A methionine on a strand of small nuclear ribonucleoprotein G, the target here, offers a binder both a flexible, oily side chain to lean on and a backbone free to form hydrogen bonds. Around it lies a hydrophobic patch bordered by charged residues.

The target sequence is: MAWLPVAEKAPLFPLSRLPRFMDKKLSLKLNGGRHVQGILRGFDPFMNLVIDECVEMATSGQQNNIGMVVIRGNSIIMLEALERV

The starting design, a minibinder of 69 residues, is: PLTPAQRAAVARKVIEIRRRGPRGVSAEIVRIDGPNLVLDVRVDGRTLRVHYFVPTADRPDGLVKVEPL

Folding the sequences together gives this model.
């Protein structure tokens, strides 16, 4: 009986689940306490993500629209779908 | 406004740039501005001009701006 400890955080988020989130809104927690939300438009095997209509949630409560961005996979702490897949 | 399919096509080109560098999209490049790229992408009978800006110290994300022509 082998146990594989599983954390539901990126980068441990299974890459095989990403296609299901295409064109869906995601919430991402990033290094440095950053929090962004946007629509998944593309990804690569290293979990680099292209996020469309990206909004950054400042700790002040201010929301900044930053448009289409590329998020480095190694910056992602946690990934969560905001829509059912 | 762009369709989801057009936005997905742009995203695929941006991923190609990250994976292969400019050589992966060389036929579509219209201009190189230092580390940044401008390319024209044909999608669904339209040309989309894509501006790709590399990460900087003040903006750790790559930035993509799309201009329909």
């Amino acid at each position: 009986m082998a146990w594989l400890p599983v954390a539901e955080k990126a980068p441990l988020f299974p890459l095989s689940r990403l296609p299901r989130f295409m064109d869906k809104k995601l919430s991402l927690k990033l290094n440095g306490g950053r929090h962004v939300q946007g629509i998944l438009r593309g990804f690569d095997p290293f979990m680099n993500l292209v996020i469309d209509e990206c909004v950054e949630m400042a700790t002040s409560g201010q929301q900044n629209n930053i448009g289409m961005v590329v998020i480095r996979g190694n910056s992602i702490i946690m990934l969560e779908a905001l829509e059912r897949v | 406004p762009l369709t989801p399919a057009q936005r997905a096509a742009v995203a695929r080109k941006v991923i190609e740039i990250r994976r292969r560098g400019p050589r992966g999209v060389s036929a579509e490049i219209v201009r190189i501005d230092g580390p940044n790229l401008v390319l024209d992408v044909r999608v669904d009978g339209r040309t989309l001009r894509v501006h790709y800006f590399v990460p900087t110290a003040d903006r750790p994300d790559g930035l993509v701006k799309v201009e329909p022509l």

All structures and outcomes here are computed predictions, unconfirmed by experiment.

The binder meets the target with a helix and a strand. On its first helix, Arg7 forms a salt bridge with target Asp52, Ala11 and Ile15 rest against target Val50, and Arg18 lies on target Val70. On its fourth strand, Gly62 and Val64 make backbone hydrogen bonds with target Val70 and Met68, while binder Asp61, in the preceding loop, pairs with target Arg34. Each candidate is made from, and compared with, the best design so far, called the working design.

Is P4F/A11R predicted to damage binding to the target? It is; binding suffers badly, and the binder can no longer be placed with confidence. In the working design, Pro4 only grazes target Arg41, while Ala11 fits against target Arg41 and Val50. An arginine at 11 may crowd that spot and bring positive charges together, though the new phenylalanine could also contribute.

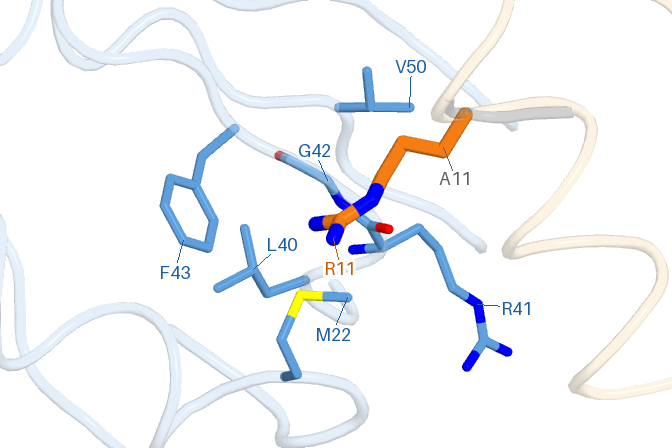
A11R is overlaid on the earlier pose near target Arg41 and Val50, with the old side chain gray, the new one orange and target residues blue. Each close-up shows one of several predicted models, with close polar atoms joined by dashes; the text counts only contacts that most of the models share.

Does D61N/G62A reduce predicted binding? Yes, sharply, and no reliable complex emerges. Asparagine keeps the shape of binder Asp61 but lacks the charge that pairs with target Arg34. Alanine adds a methyl group where binder Gly62 bonds to the backbone of target Val70. Either change could unsettle the start of the strand.

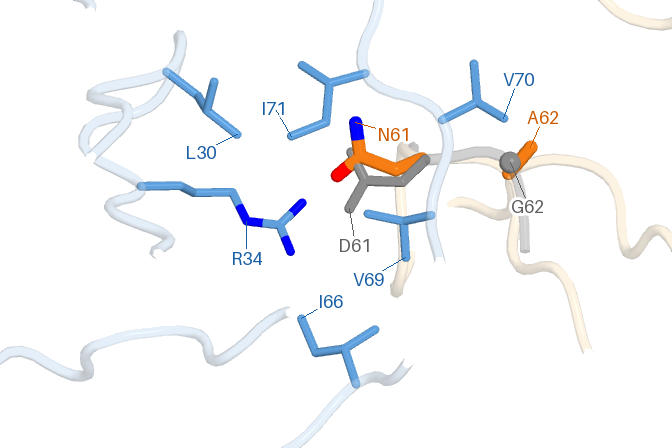
D61N/G62A is shown with target Arg34, Val69, Val70 and Ile71.

If the I15A/V64L variant were made, would it be expected to lose grip? Yes, its grip would loosen greatly, leaving its position uncertain. Binder Ile15 covers target Phe43, Asp44 and Val50, a surface alanine is probably too short to span. Leucine also reshapes the side chain that meets target Met68, so the cause may be shared.

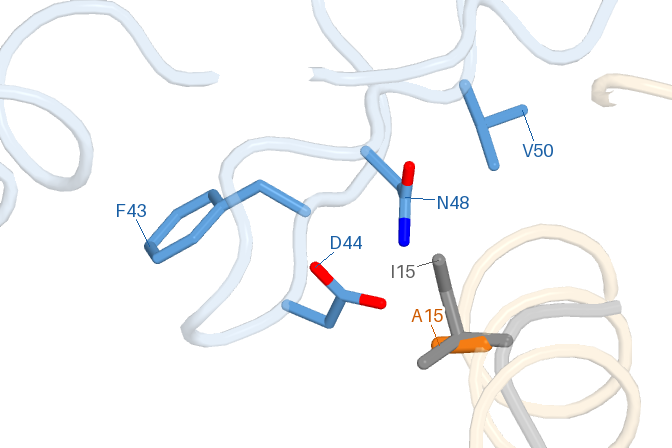
I15A is laid onto the earlier pose beside target Phe43, Asp44, Asn48 and Val50.

Is V10F/G62N predicted to bind more tightly than the working design? No, far less tightly, with no dependable bound arrangement. Binder Val10 just brushes target Met68, and an aromatic ring may not fit there. Replacing binder Gly62 also puts a side chain where the backbones draw close, as in the earlier alanine candidate.

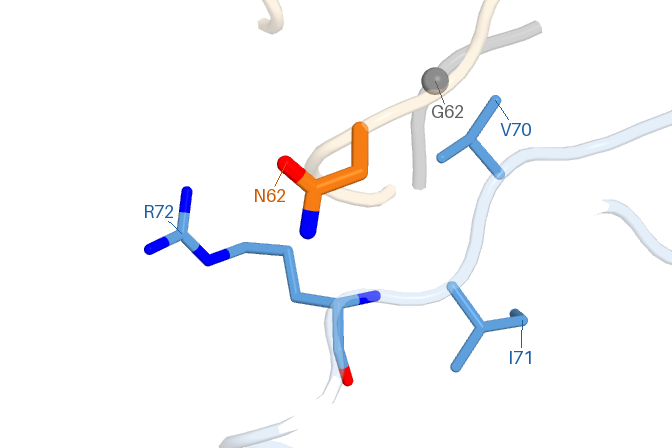
G62N is superimposed on the earlier pose near target Val70, Ile71 and Arg72.

Does I15A/G62A damage binding in the prediction? It does, severely, and the docking becomes unclear. This candidate trims the helix's contact with target Phe43 and Val50 while enlarging the residue opposite target Val70. Both replacements have appeared in poor candidates already, and combining them cannot show which matters more.

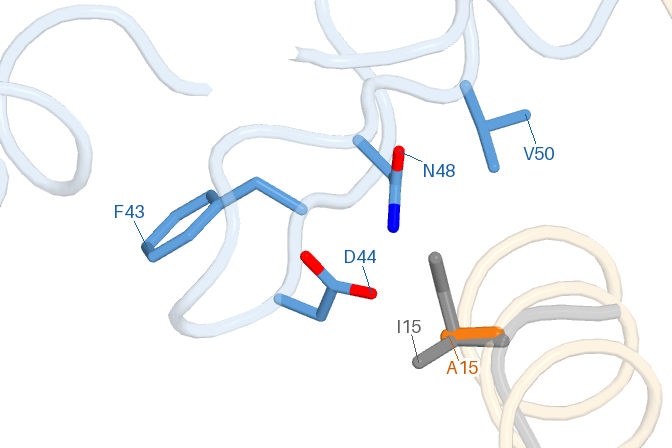
I15A appears on the earlier pose, facing target Phe43, Asp44 and Val50.

Does G62W/V64G lower the expected affinity? Yes, by a wide margin, and no convincing complex forms. Both binder positions pair with the target strand, at Val70 and Met68 respectively. Tryptophan puts the largest side chain in place of the smallest residue, while glycine at 64 removes the carbons that touch the methionine and may make the strand floppier.

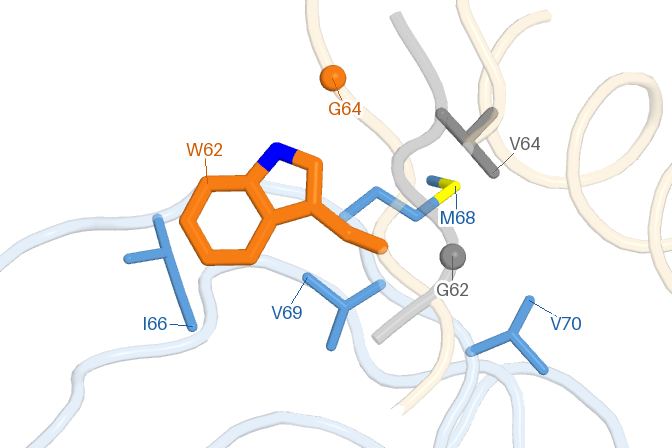
G62W/V64G is drawn alongside target Ile66, Met68, Val69 and Val70.

Would P4K/P60N loosen the modelled grip? Yes, greatly, to the point that the binder has no settled placement. Binder Pro4 and Pro60 only skim target Arg41 and Arg34 respectively, so their contacts do not explain the loss. Proline restricts the backbone, and these residues may help shape the start of the helix and the loop carrying Asp61.

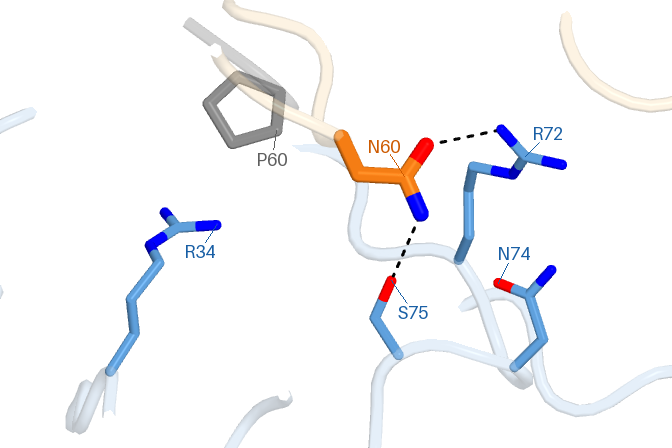
P60N is shown near target Arg34, Arg72, Asn74 and Ser75.

Should I15V/Y52F be expected to bind more tightly than the working design? No, much less tightly, and its pose is unreliable. Both changes are small: binder Ile15 loses a carbon over target Phe43 and Val50, and binder Tyr52, on the third strand at the fringe of target Val70, loses its hydroxyl. Perhaps position 15 needs its full reach, or the hydroxyl supports the binder's fold.

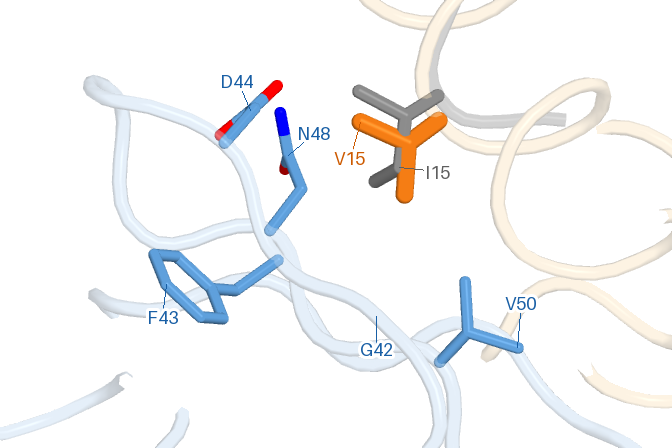
I15V is seen with target Gly42, Phe43, Asp44, Asn48 and Val50.

Is Y52S/V64I predicted to harm binding? It is; binding suffers heavily, with no trustworthy fit. Serine removes the binder's aromatic ring near target Val70 and could leave a cavity. Isoleucine is a milder change beside target Met68, retaining valine's branching, but this candidate alone cannot separate the effects.

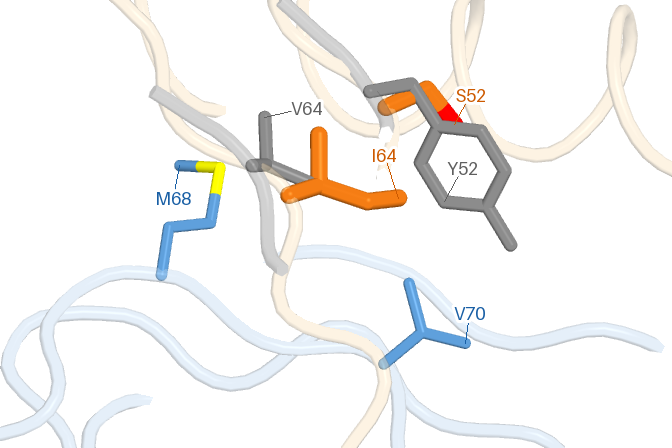
Y52S/V64I is overlaid on the earlier pose next to target Met68 and Val70.

Does I15A/V41L reduce computed binding? Yes, steeply, and the interface is left undefined. Binder Val41, on the second strand, has no lasting contact with the target, so any effect there probably passes through the fold. The more direct suspect is again the loss of binder Ile15's bulk against target Phe43 and Val50.

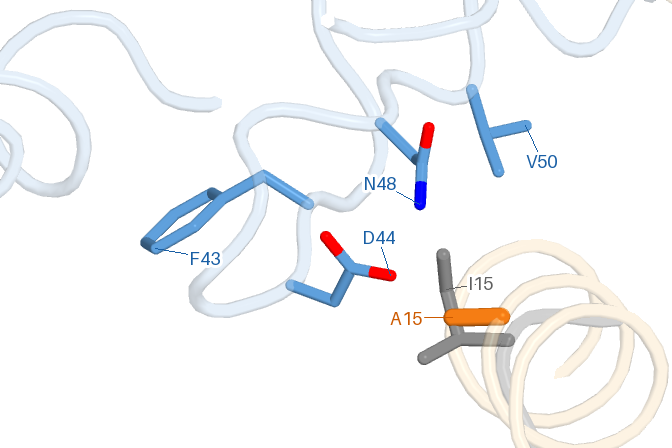
I15A is set on the earlier pose among target Phe43, Asp44, Asn48 and Val50.

If V14L/Y52K were made, would it lose grip on the target? Yes, its predicted grip would weaken drastically, with no clear way to dock. Binder Val14 lightly touches target Val50 and Val70 from the helix, and binder Tyr52 borders the same Val70. Leucine might crowd this greasy region, while lysine trades a ring for a charge that is costly to bury.

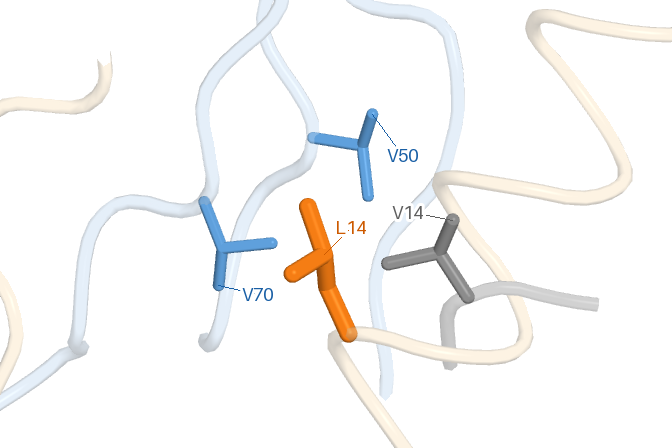
V14L is shown beside target Val50 and Val70.

Does V10F/V64L bind more tightly than the working design in the model? No, far less tightly, and its placement is doubtful. Both replacements enlarge binder valines near target Met68, one from the helix and one from the strand. Each has now fared poorly with different partners, which suggests limited room around the methionine without proving it.

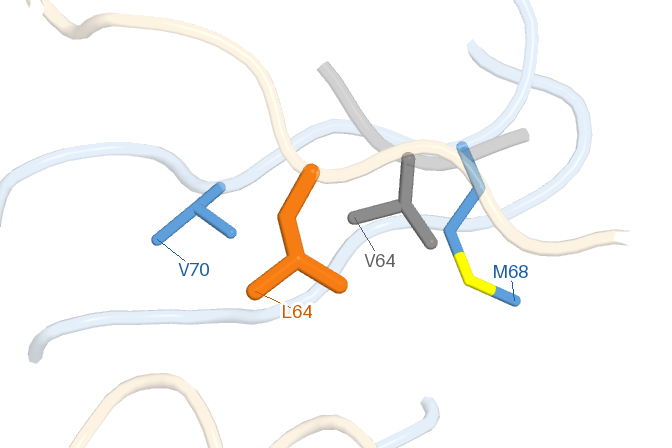
V64L is laid onto the earlier pose by target Met68 and Val70.

Is I15A/G24D expected to damage binding? It is, and badly; no credible complex results. Binder Gly24 sits in a loop without steady target contact, although its flexibility could matter to the fold. Every candidate carrying I15A has fallen far behind, pointing to lost packing around target Val50, yet that replacement never appears alone. The starting sequence is still the working design.

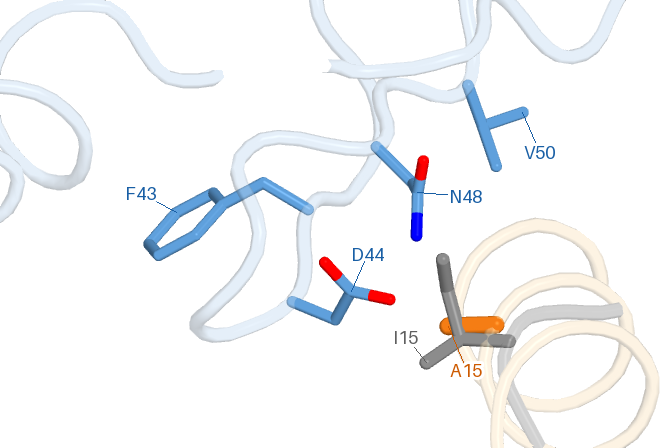
I15A is superimposed on the earlier pose with target Phe43, Asp44 and Val50.

Does I15L/R19L reduce predicted binding? No, it increases it. Binder Leu15 keeps the contacts with target Phe43 and Val50 and exchanges target Asp44 for Gly42 and Asn48. Farther along the helix, Arg19 had only grazed target Asp44 and Pro45, whereas Leu19 settles against target Phe46 in a loop. Binder Arg7 also gains contact with target Met68.

Leucine preserves isoleucine's bulk with different branching at 15 and gives the aromatic ring a nonpolar partner at 19. Either or both could explain the gain, and both pass into the working design.

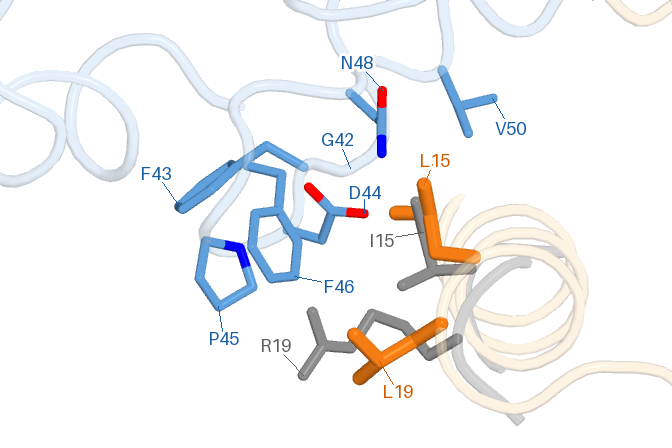
I15L/R19L is drawn with target Gly42, Phe43, Phe46, Asn48 and Val50.

Would R18W/L63V be expected to lose grip? Yes, its grip would slacken greatly, leaving no well-defined complex. Binder Arg18 lies against target Val70 despite the nearby positive charge of target Arg72. Tryptophan removes that repulsion, but its rigid rings may fit less well than a flexible chain. Shortening binder Leu63 could also disturb the strand where it brushes target Ile66, Met68 and Val69.

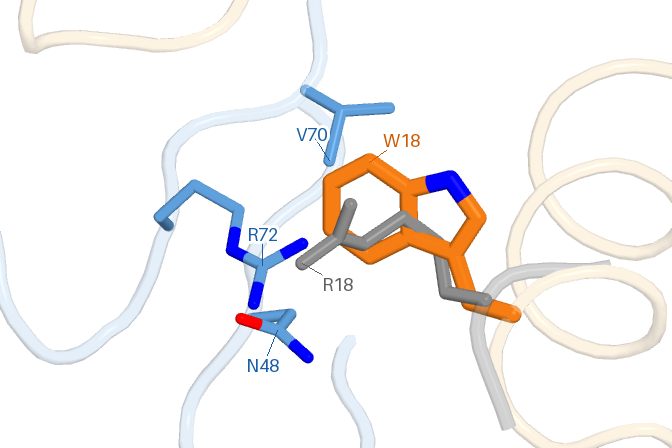
R18W is shown near target Asn48, Val70 and Arg72.

Is A8D/V14M predicted to bind more tightly than the working design? No, far less tightly. Binder Met14 makes fuller contact with target Val70 than valine did, and binder Leu63 now rests on target Ile66. However, binder Asp8 loses alanine's faint touch on target Arg41, and neighbouring Arg7 loses both its salt bridge with target Asp52 and its packing on target Asp52 and Met68. The new acid may divert Arg7, or methionine may shift the helix; either way, the added packing seems not to repay the loss.

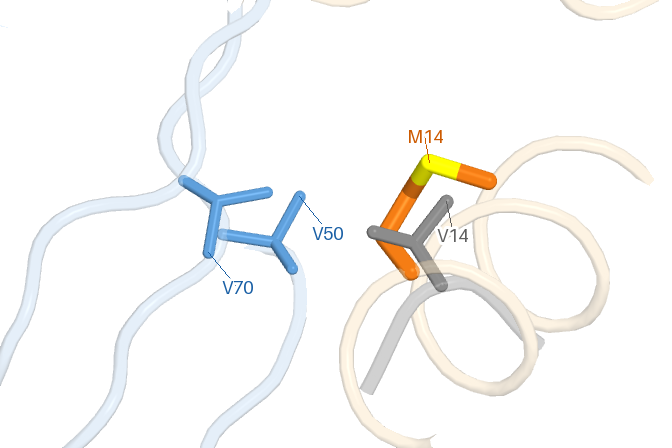
V14M appears alongside target Val50 and Val70.

Does A11G/V64I damage modelled binding? It doesn't; binding stays about the same. Binder Gly11 gives up alanine's packing on target Arg41 and scarcely reaches target Val50. Binder Ile64 keeps its backbone bond and packing with target Met68 and extends to target Val50 and Val70, while binder Tyr52 closes on Val70 too. Gains and losses may cancel. Since isoleucine can fit here, serine becomes the likelier culprit in Y52S/V64I. Neither A11G nor V64I is carried forward.

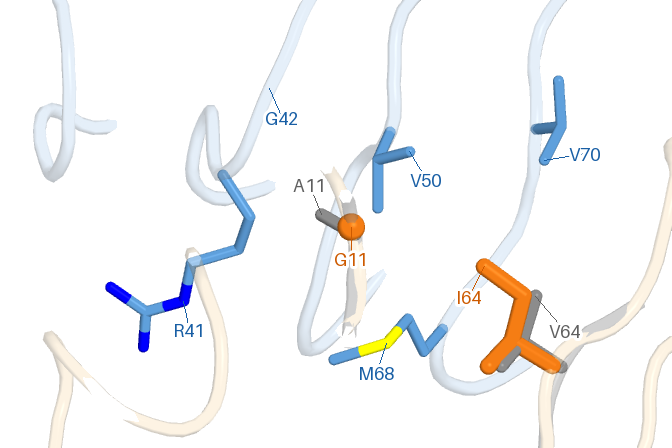
A11G/V64I is shown with target Arg41, Val50, Met68 and Val70.

Does S26P/L39I reduce the expected binding? No, it increases it, and both replacements are kept. Neither binder position, 26 in a loop or 39 on the second strand, touches the target steadily before or after, so direct contacts do not explain the gain. Proline may stiffen the loop and isoleucine may suit the strand, but their separate contributions are unknown.

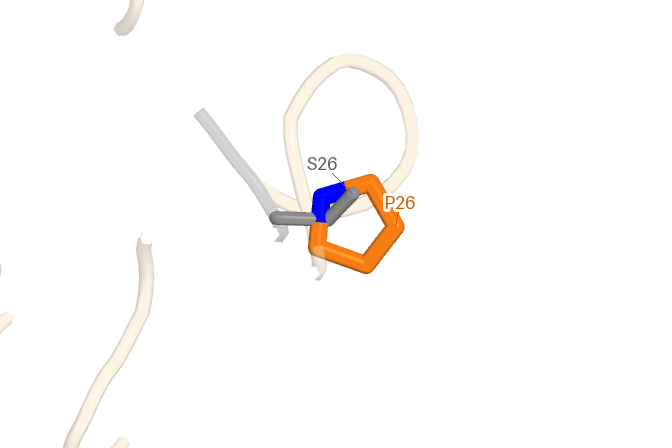
S26P is shown with no target residue close enough to be drawn.

The best design overall carries I15L/R19L/S26P/L39I and is predicted to bind far better than the start, through a confidently modelled interface. Its sequence is: PLTPAQRAAVARKVLEIRLRGPRGVPAEIVRIDGPNLVIDVRVDGRTLRVHYFVPTADRPDGLVKVEPL

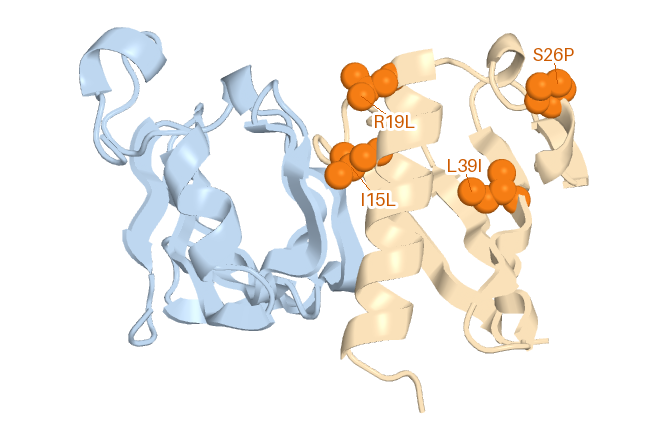
The final complex has the target in pale blue, the binder in pale orange and the side chains that differ from the start as orange spheres.

Against this target, the predictions favor a helix that covers the hydrophobic patch beside a strand that pairs with the target's backbone. On the binder's helix, they favor arginine at 7 to meet target Asp52, a small residue at 11 over target Arg41 and Val50, and a full-sized aliphatic side chain at 15 against target Phe43 and Val50. Leucine at 15 does best in company with leucine at 19, which reaches target Phe46. Binder Arg18 remains as a flexible contact for target Val70.

On the binder's strand, they favor glycine at 62 opposite target Val70 and a beta-branched residue at 64 against target Met68, either valine or, at least alongside Gly11, isoleucine. In the adjoining loop, Pro60 rests on target Arg34 and Asp61 supplies its opposite charge. Away from the interface, the pairing of binder Pro26 and Ile39 is also favored.

The predictions argue against shrinking binder position 15, adding a side chain at 62, placing bulky residues at 10 or 11, putting leucine or glycine at 64, replacing Tyr52, or disturbing the salt bridges. Because every candidate carries paired replacements, these cautions are inferences from combinations, best supported at positions 15 and 62, where the pattern recurs with several different partners.